Student: The target is an anti-sigma factor antagonist from an Acidobacteriota bacterium.

Target sequence: MGLQISIRESADVTILDLQGKATIGVDGDLLSVQLKKLVAKGVRKLLLNLEDVTQLDSSGISAVVGTYVSLSRQGGSLKLLCPGGRVHDVLRVIRLADFIPTFENETQALASFRPQGYAAKP

Starting nanobody: QVQLVESGGGLVQAGDSLRLSCAASGLTVSTAGMGWFRQAPGREREFVASIVGNRPTIYGTDSVKGRFAISRDNAKNTMYLQMNSLKPEDTAVYYCAALARDSSGEWPLYWGQGTQVTVSS

Here is the predicted structure of the unmutated complex.
Amino acid sequence: MGLQISIRESADVTILDLQGKATIGVDGDLLSVQLKKLVAKGVRKLLLNLEDVTQLDSSGISAVVGTYVSLSRQGGSLKLLCPGGRVHDVLRVIRLADFIPTFENETQALASFRPQGYAAKP
Amino acid sequence: QVQLVESGGGLVQAGDSLRLSCAASGLTVSTAGMGWFRQAPGREREFVASIVGNRPTIYGTDSVKGRFAISRDNAKNTMYLQMNSLKPEDTAVYYCAALARDSSGEWPLYWGQGTQVTVSS
């Protein structure tokens, strides 16, 4: 069982729900391709939901970071939804949850994309 | 190999200004995600600000947000943190950090050695 990706929208925010493993190989390539496709289509506000991700290695991390940098260059933003668990602990240990805005719940994450809705962590 | 070298720290009085510099080699600051973190004694390292593309982001309390500004000089391959109206609570070691693409296409997070900022009342 690999990576499954579902796309939702809430106002002008695109939400990517990930389930399974975002690791080197076919699954990491799938994530990278989908993220690049969304950016190319003009998505500017992207919320990446990691709640159901069971494994995230350096390849998956690089797809996320590369998209964060790309969106930031284009005046957009990528933010993470990670309510807790093993993946959240990994992101915290390697300091990416401090660098990339990361939220515990969807309502807070969505509010952070509005001009007056300051993020708890940018 | 990537190196990030911070400078500009020191001992100052409350109300003073400092500008921190982060000189980079082995990466290009205009294409990297650049940021500042700080670590006060007995506390965990905390995010202060980042600049990616032309979009600066300042994190923290309202007092930090109105007093600090991040910028970069692409010609000198250097990032800056302008700190105004400094307070004793800003006392910390300040670290430069960078997200930069390596030759394998991955995006490791690089760190500098830090520069001490001490604000006396």

Tutor: None of these binders has been made or assayed; their structures and binding effects are all predictions.

Student: Numbering sequentially along each chain, the first round changes the binder's Ser30 to Pro in CDR1 and Ala97 to Ser in CDR3. Ser30 grazes the target's Arg73, and Ala97 rests against its Phe99. What happens?

Tutor: Predicted affinity decreases sharply, and no reliable complex emerges, so the starting design remains the baseline. Proline may strain the loop, or a hydroxyl may suit the aromatic ring less well than alanine does.

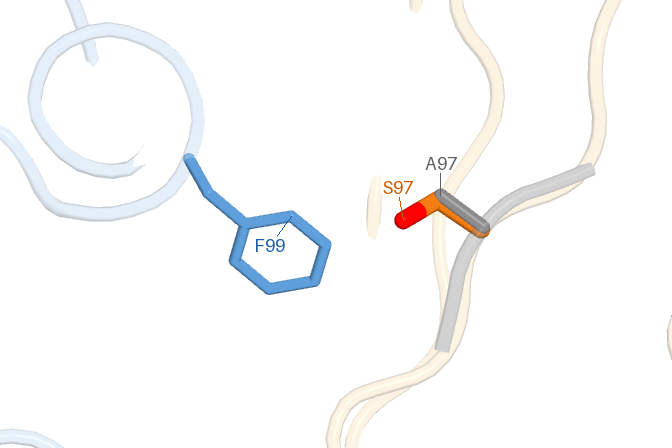
Ala97 to Ser near Phe99, with the old side chain gray, the new one orange and target residues blue. Dashes in these pictures mark polar contacts in a single prediction; the discussion ignores those that don't recur across predictions.

Student: What about Gly33 to Arg in CDR1 with Thr57 to Ile in CDR2? Gly33 skims the target's Val69 and Phe99, while Thr57 lies against its Pro122.

Tutor: Computed binding goes down steeply, with no trustworthy placement on the target. A long, charged arginine seems ill suited to a glycine's space beside hydrophobic residues, though isoleucine may contribute.

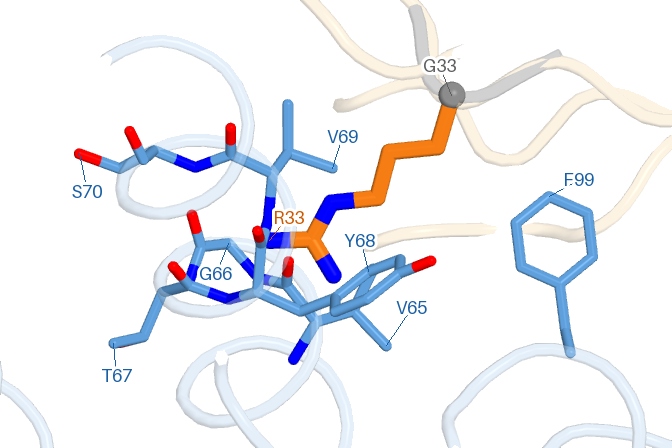
Gly33 to Arg, with target residues including Val65, Tyr68, Val69 and Phe99.

Student: Next are Ser50 to Leu and Gly53 to Arg, both in CDR2. The serine contacts the target's Phe99, and the glycine brushes its Arg73.

Tutor: The predicted effect is strongly negative, and the binding position becomes uncertain. Leucine could crowd Phe99, or the added arginine could repel Arg73.

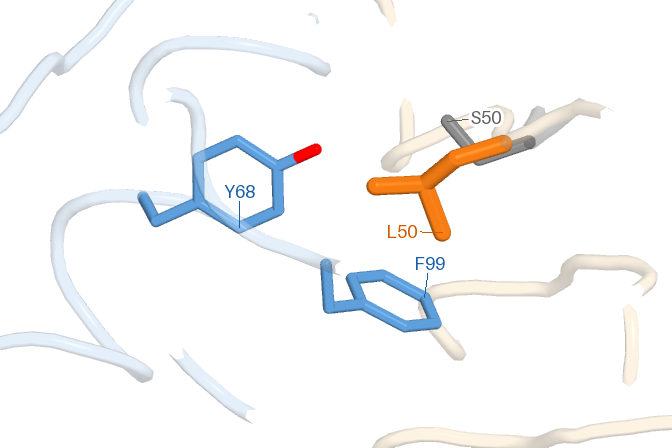
Ser50 to Leu beside the target's Tyr68 and Phe99.

Student: Suppose we combine Thr31 to Asp with Gly33 to Arg. Thr31, in CDR1, leans on the target's Arg73, and Gly33 is again near Val69 and Phe99.

Tutor: Predicted affinity decreases greatly, leaving no dependable structure for the complex. Both variants with arginine at 33 fare badly, which makes it the suspect and says little about aspartate.

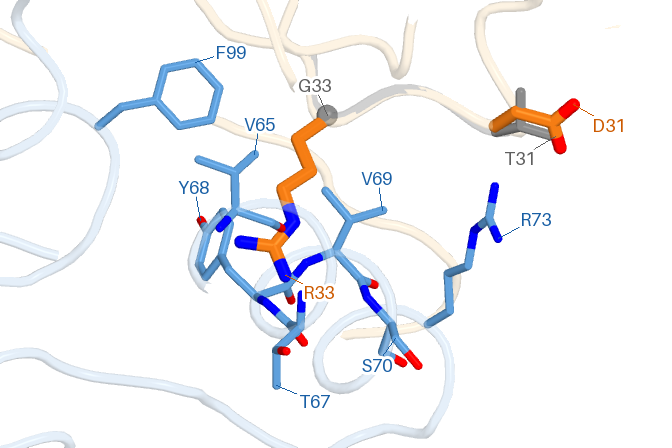
Thr31 to Asp and Gly33 to Arg, with target residues including Val69, Arg73 and Phe99.

Student: And Trp107 to Tyr alone? This CDR3 tryptophan covers the target's Ser62, Val65, Gly66 and Val69, with a backbone hydrogen bond to Ser62.

Tutor: Computed binding goes down by a wide margin, with no convincing arrangement of the pair. Gly66 has no side chain, so it probably leaves a hollow in the helix face that tryptophan's broad double ring fills better than tyrosine.

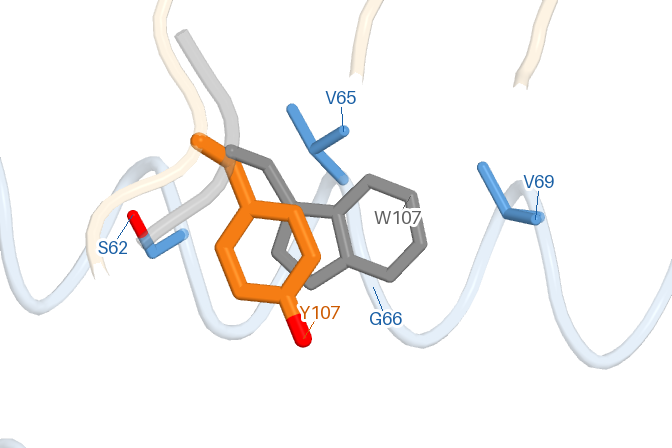
Trp107 to Tyr against the target's Ser62, Val65, Gly66 and Val69.

Student: How about Ser30 to Tyr with Thr57 to Arg? Ser30 only just reaches the target's Arg73, and Thr57 touches its Pro122.

Tutor: Predicted affinity increases, and both mutations enter the baseline. Tyr30 lies against Arg73, a common pairing of aromatic ring and positive charge. Arg57 hydrogen-bonds to the backbone of the target's Asp98 and Phe99 and contacts its Pro101. Both longer side chains find partners, so either could be responsible.

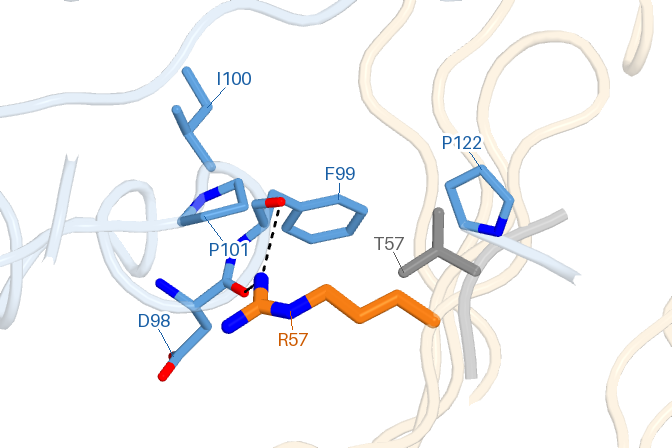
Thr57 to Arg, with the target's Asp98, Phe99, Pro101 and Pro122.

Student: Then come Met34 to Leu in CDR1 and Trp107 to Pro. Met34 has a marginal contact with the target's Phe99, and Trp107 spans the helix from Ser62 to Val69.

Tutor: The predicted effect is heavily negative, without a credible bound position. Proline lacks both the large ring and a backbone hydrogen to donate. Given the tyrosine result, losing tryptophan is probably enough, whatever Leu34 does.

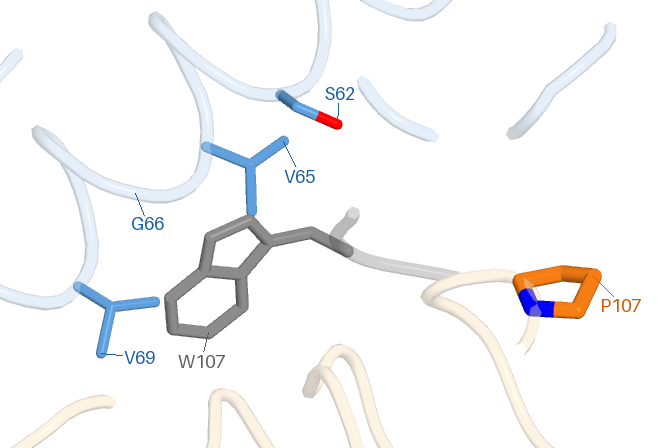
Trp107 to Pro against the target's Ser62, Val65, Gly66 and Val69.

Student: What does Leu109 to Met do? That CDR3 leucine sits against the target's Arg95 and Phe99.

Tutor: Computed binding goes up, so Met109 joins the baseline. It keeps the same partners, while elsewhere the binder's Arg55 gains a hydrogen bond to the target's Ser77. A flexible, unbranched side chain may let the binder settle more comfortably, though the local contacts do not explain the gain.

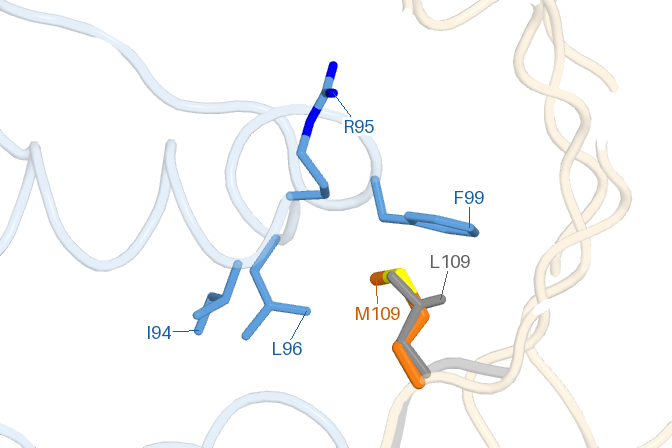
Leu109 to Met near the target's Ile94, Arg95, Leu96 and Phe99.

Student: Now Arg57 to Ile. In the current baseline, this arginine makes only glancing contact with the target's Pro101.

Tutor: Predicted affinity decreases, and Arg57 stays. Isoleucine makes no lasting contact with the target. It is shorter and cannot offer side-chain hydrogen bonds, which suggests that arginine's reach or polar tip matters, even though its contacts vary between models.

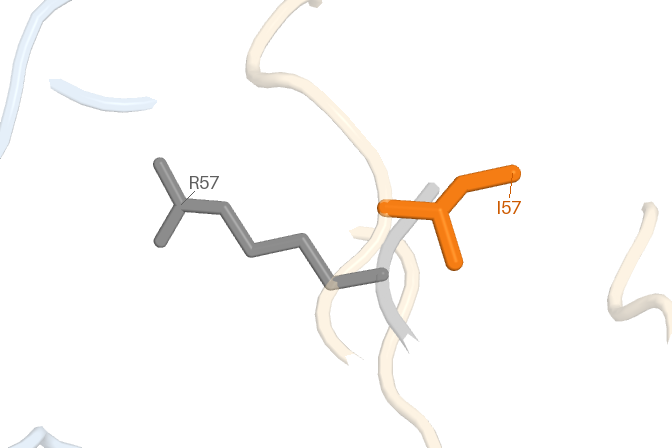
Arg57 to Ile, with no target residue close enough to draw.

Student: What if Pro56 to Leu accompanies Met109 to Leu? Pro56, in CDR2, has no regular target partner, and Met109 touches the target's Arg95 and Phe99.

Tutor: Computed binding goes down a long way, and the complex cannot be placed with confidence. Restoring Leu109 undoes a predicted gain, but earlier designs dock with it, so Leu56 probably contributes, perhaps by reshaping CDR2.

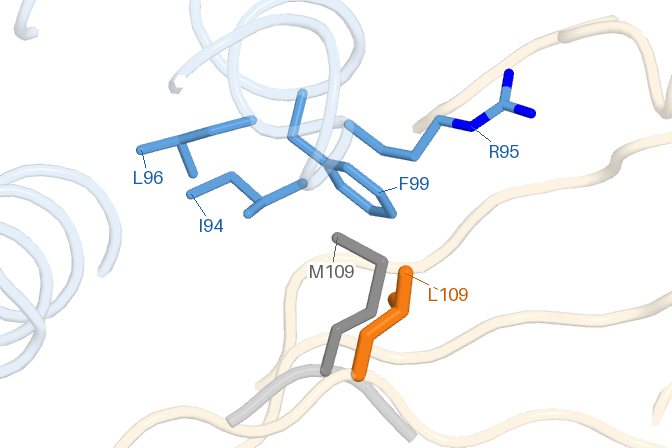
Met109 to Leu near the target's Ile94, Arg95, Leu96 and Phe99.

Student: Consider Tyr30 to His with Gly53 to Leu. Tyr30 rests on the target's Arg73, and Gly53 lightly touches its Ser72 and Arg73.

Tutor: Here the predicted effect is markedly negative, with no reliable binding geometry. Histidine offers Arg73 a smaller ring, while leucine adds bulk where the loop may need glycine's size or flexibility. The two effects cannot be separated.

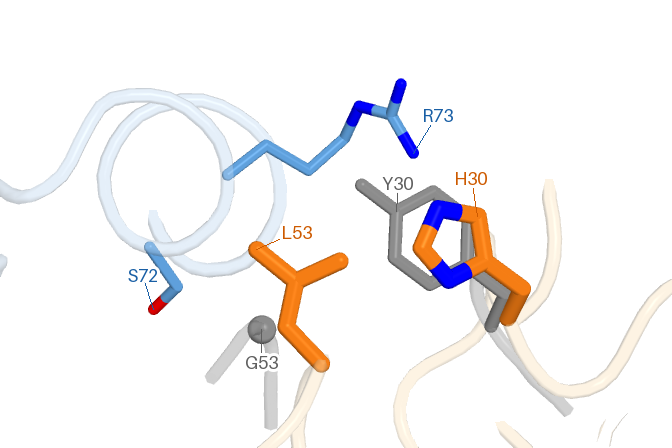
Tyr30 to His and Gly53 to Leu beside the target's Ser72 and Arg73.

Student: How do Gly35 to Trp in CDR1 and Asn54 to Ser in CDR2 fare? Gly35 grazes the target's Phe99, and Asn54 its Ser72.

Tutor: Predicted affinity decreases substantially, and no clear docking position remains. Tryptophan may take up the space Phe99 needs, although the serine could also play a part.

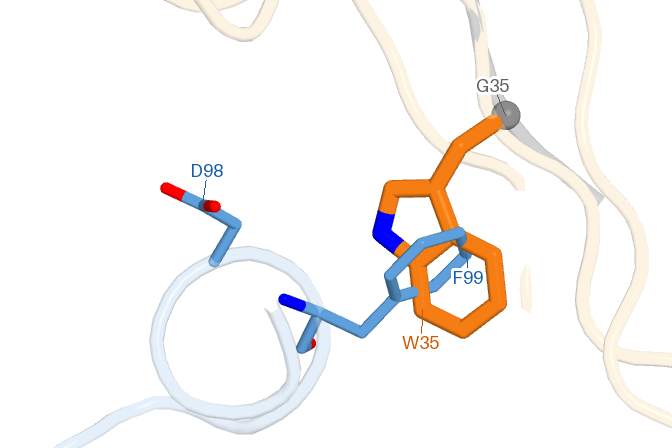
Gly35 to Trp near the target's Asp98 and Phe99.

Student: Another round pairs Thr31 to Asp with Pro108 to His. Thr31 now just brushes the target's Val69 and Arg73, while Pro108, in CDR3, has no steady partner.

Tutor: The predicted effect is positive, and the baseline takes both. Asp31 forms a salt bridge with Arg73, whereas His108 makes no persistent contact. The binder's Glu44 gains salt bridges to the target's Arg92 and Arg95, and Arg57 bonds to the Asp98 backbone. Some contacts go, including those from the binder's Glu106 to Ser58 and Met109 to Arg95. Charge pairing is a plausible reason for the gain, but His108 could act indirectly.

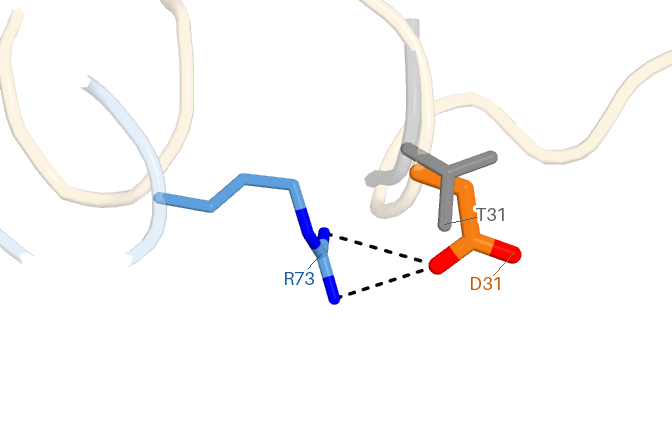
Thr31 to Asp beside the target's Arg73.

Student: And Asp31 to Thr with Gly53 to His? Asp31 holds that salt bridge to the target's Arg73, which Gly53 also skims.

Tutor: Computed binding goes down drastically, with no dependable model of the complex. Threonine cannot form the salt bridge, but earlier designs dock without it. Arginine, leucine and histidine at 53 all appear in poor variants, suggesting little room there, though none comes alone.

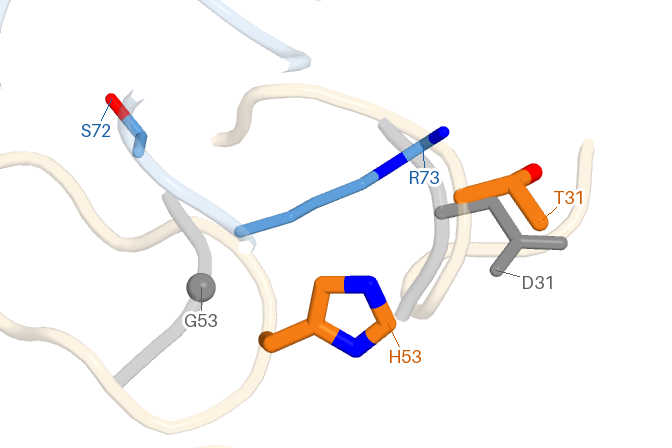
Asp31 to Thr and Gly53 to His beside the target's Ser72 and Arg73.

Student: What about Pro56 to Val with the binder's Arg101 to Glu in CDR3? Neither original residue touches the target consistently.

Tutor: Predicted affinity increases, so both pass into the baseline. Neither new residue has a steady contact either, and the binder loses Val52's contact with the target's Tyr68 and Arg57's bond to Asp98. The contacts do not explain this result. A more negative binder might suit this arginine-rich surface, and proline is evidently not essential at 56.

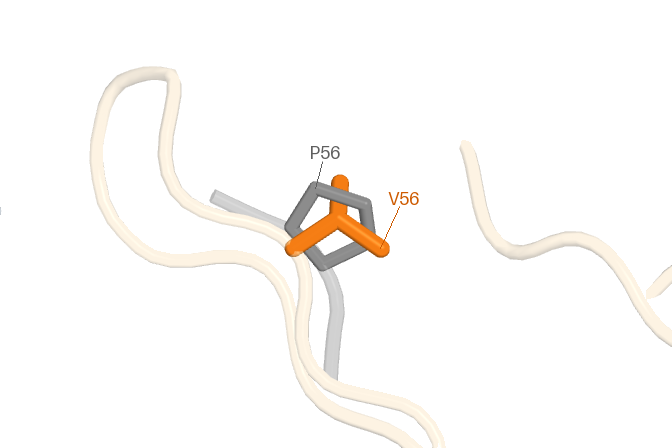
Pro56 to Val, with no target residue close enough to draw.

Student: Then take Gly35 to Glu with Arg57 to Lys. Gly35 sits at the edge of the target's Phe99, while Arg57 hydrogen-bonds to that residue's backbone and touches Pro101.

Tutor: The predicted effect is severely negative, and no convincing complex forms. Glutamate would put bulk and charge beside the aromatic ring, and lysine lacks arginine's broad hydrogen-bonding tip. Either could be the cause.

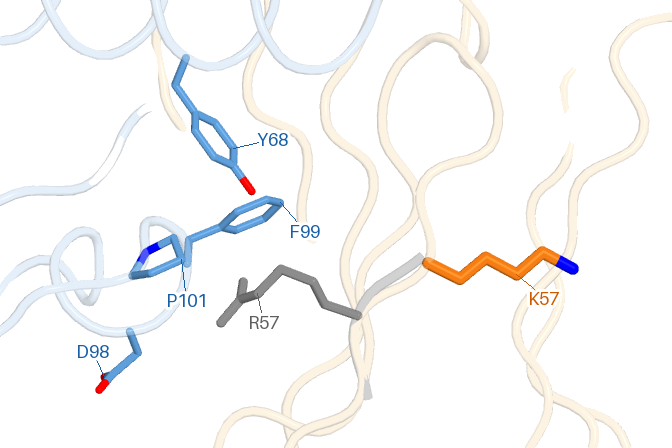
Arg57 to Lys, with the target's Tyr68, Asp98, Phe99 and Pro101.

Student: Which design comes out best overall?

Tutor: The one carrying Tyr30, Asp31, Val56, Arg57, Glu101, His108 and Met109. Its predicted binding is far better than the starting design's, and its interface is modelled with confidence.

Final nanobody: QVQLVESGGGLVQAGDSLRLSCAASGLTVYDAGMGWFRQAPGREREFVASIVGNRVRIYGTDSVKGRFAISRDNAKNTMYLQMNSLKPEDTAVYYCAALAEDSSGEWHMYWGQGTQVTVSS

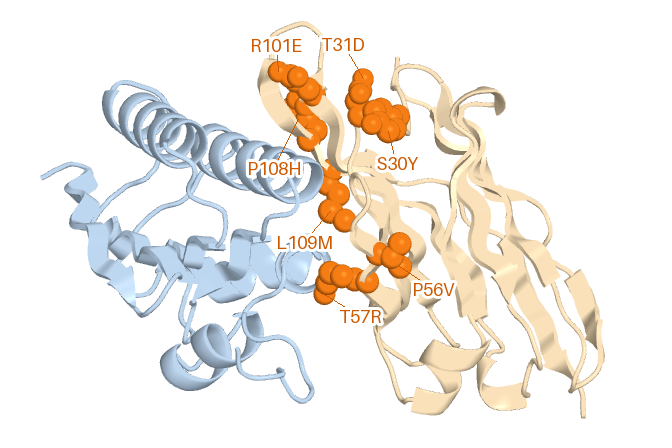
The final complex, with the target pale blue, the binder pale orange and side chains that differ from the start as orange spheres.

Student: So what does this target want from a binder?

Tutor: The predictions favor a hydrophobic center with polar partners around it. On the target helix running through Ser62, Gly66 and Val69, they favor tryptophan at binder position 107, where even tyrosine falls short, with Val52 and Leu99 alongside. The target's Phe99 is surrounded by the binder's Phe37, Phe47, Ser50, Leu99 and Met109, with methionine preferred over leucine at 109.

At the edges, the target's Arg73 appears to suit an aromatic ring at 30 and an acid at 31, though neither gain is isolated. The binder's Glu44 pairs with Arg92 and Arg95, and its Trp111 rests on Arg95. Its Arg55 and Arg57 reach the target's backbone at Gly75, Gly76 and Phe99, and arginine does better than isoleucine at 57.

The predictions discourage replacing Trp107 or putting bulky or charged side chains at the binder's Gly33, Gly35 and Gly53. The evidence on those glycines comes only from paired mutations, but it consistently favors keeping them small.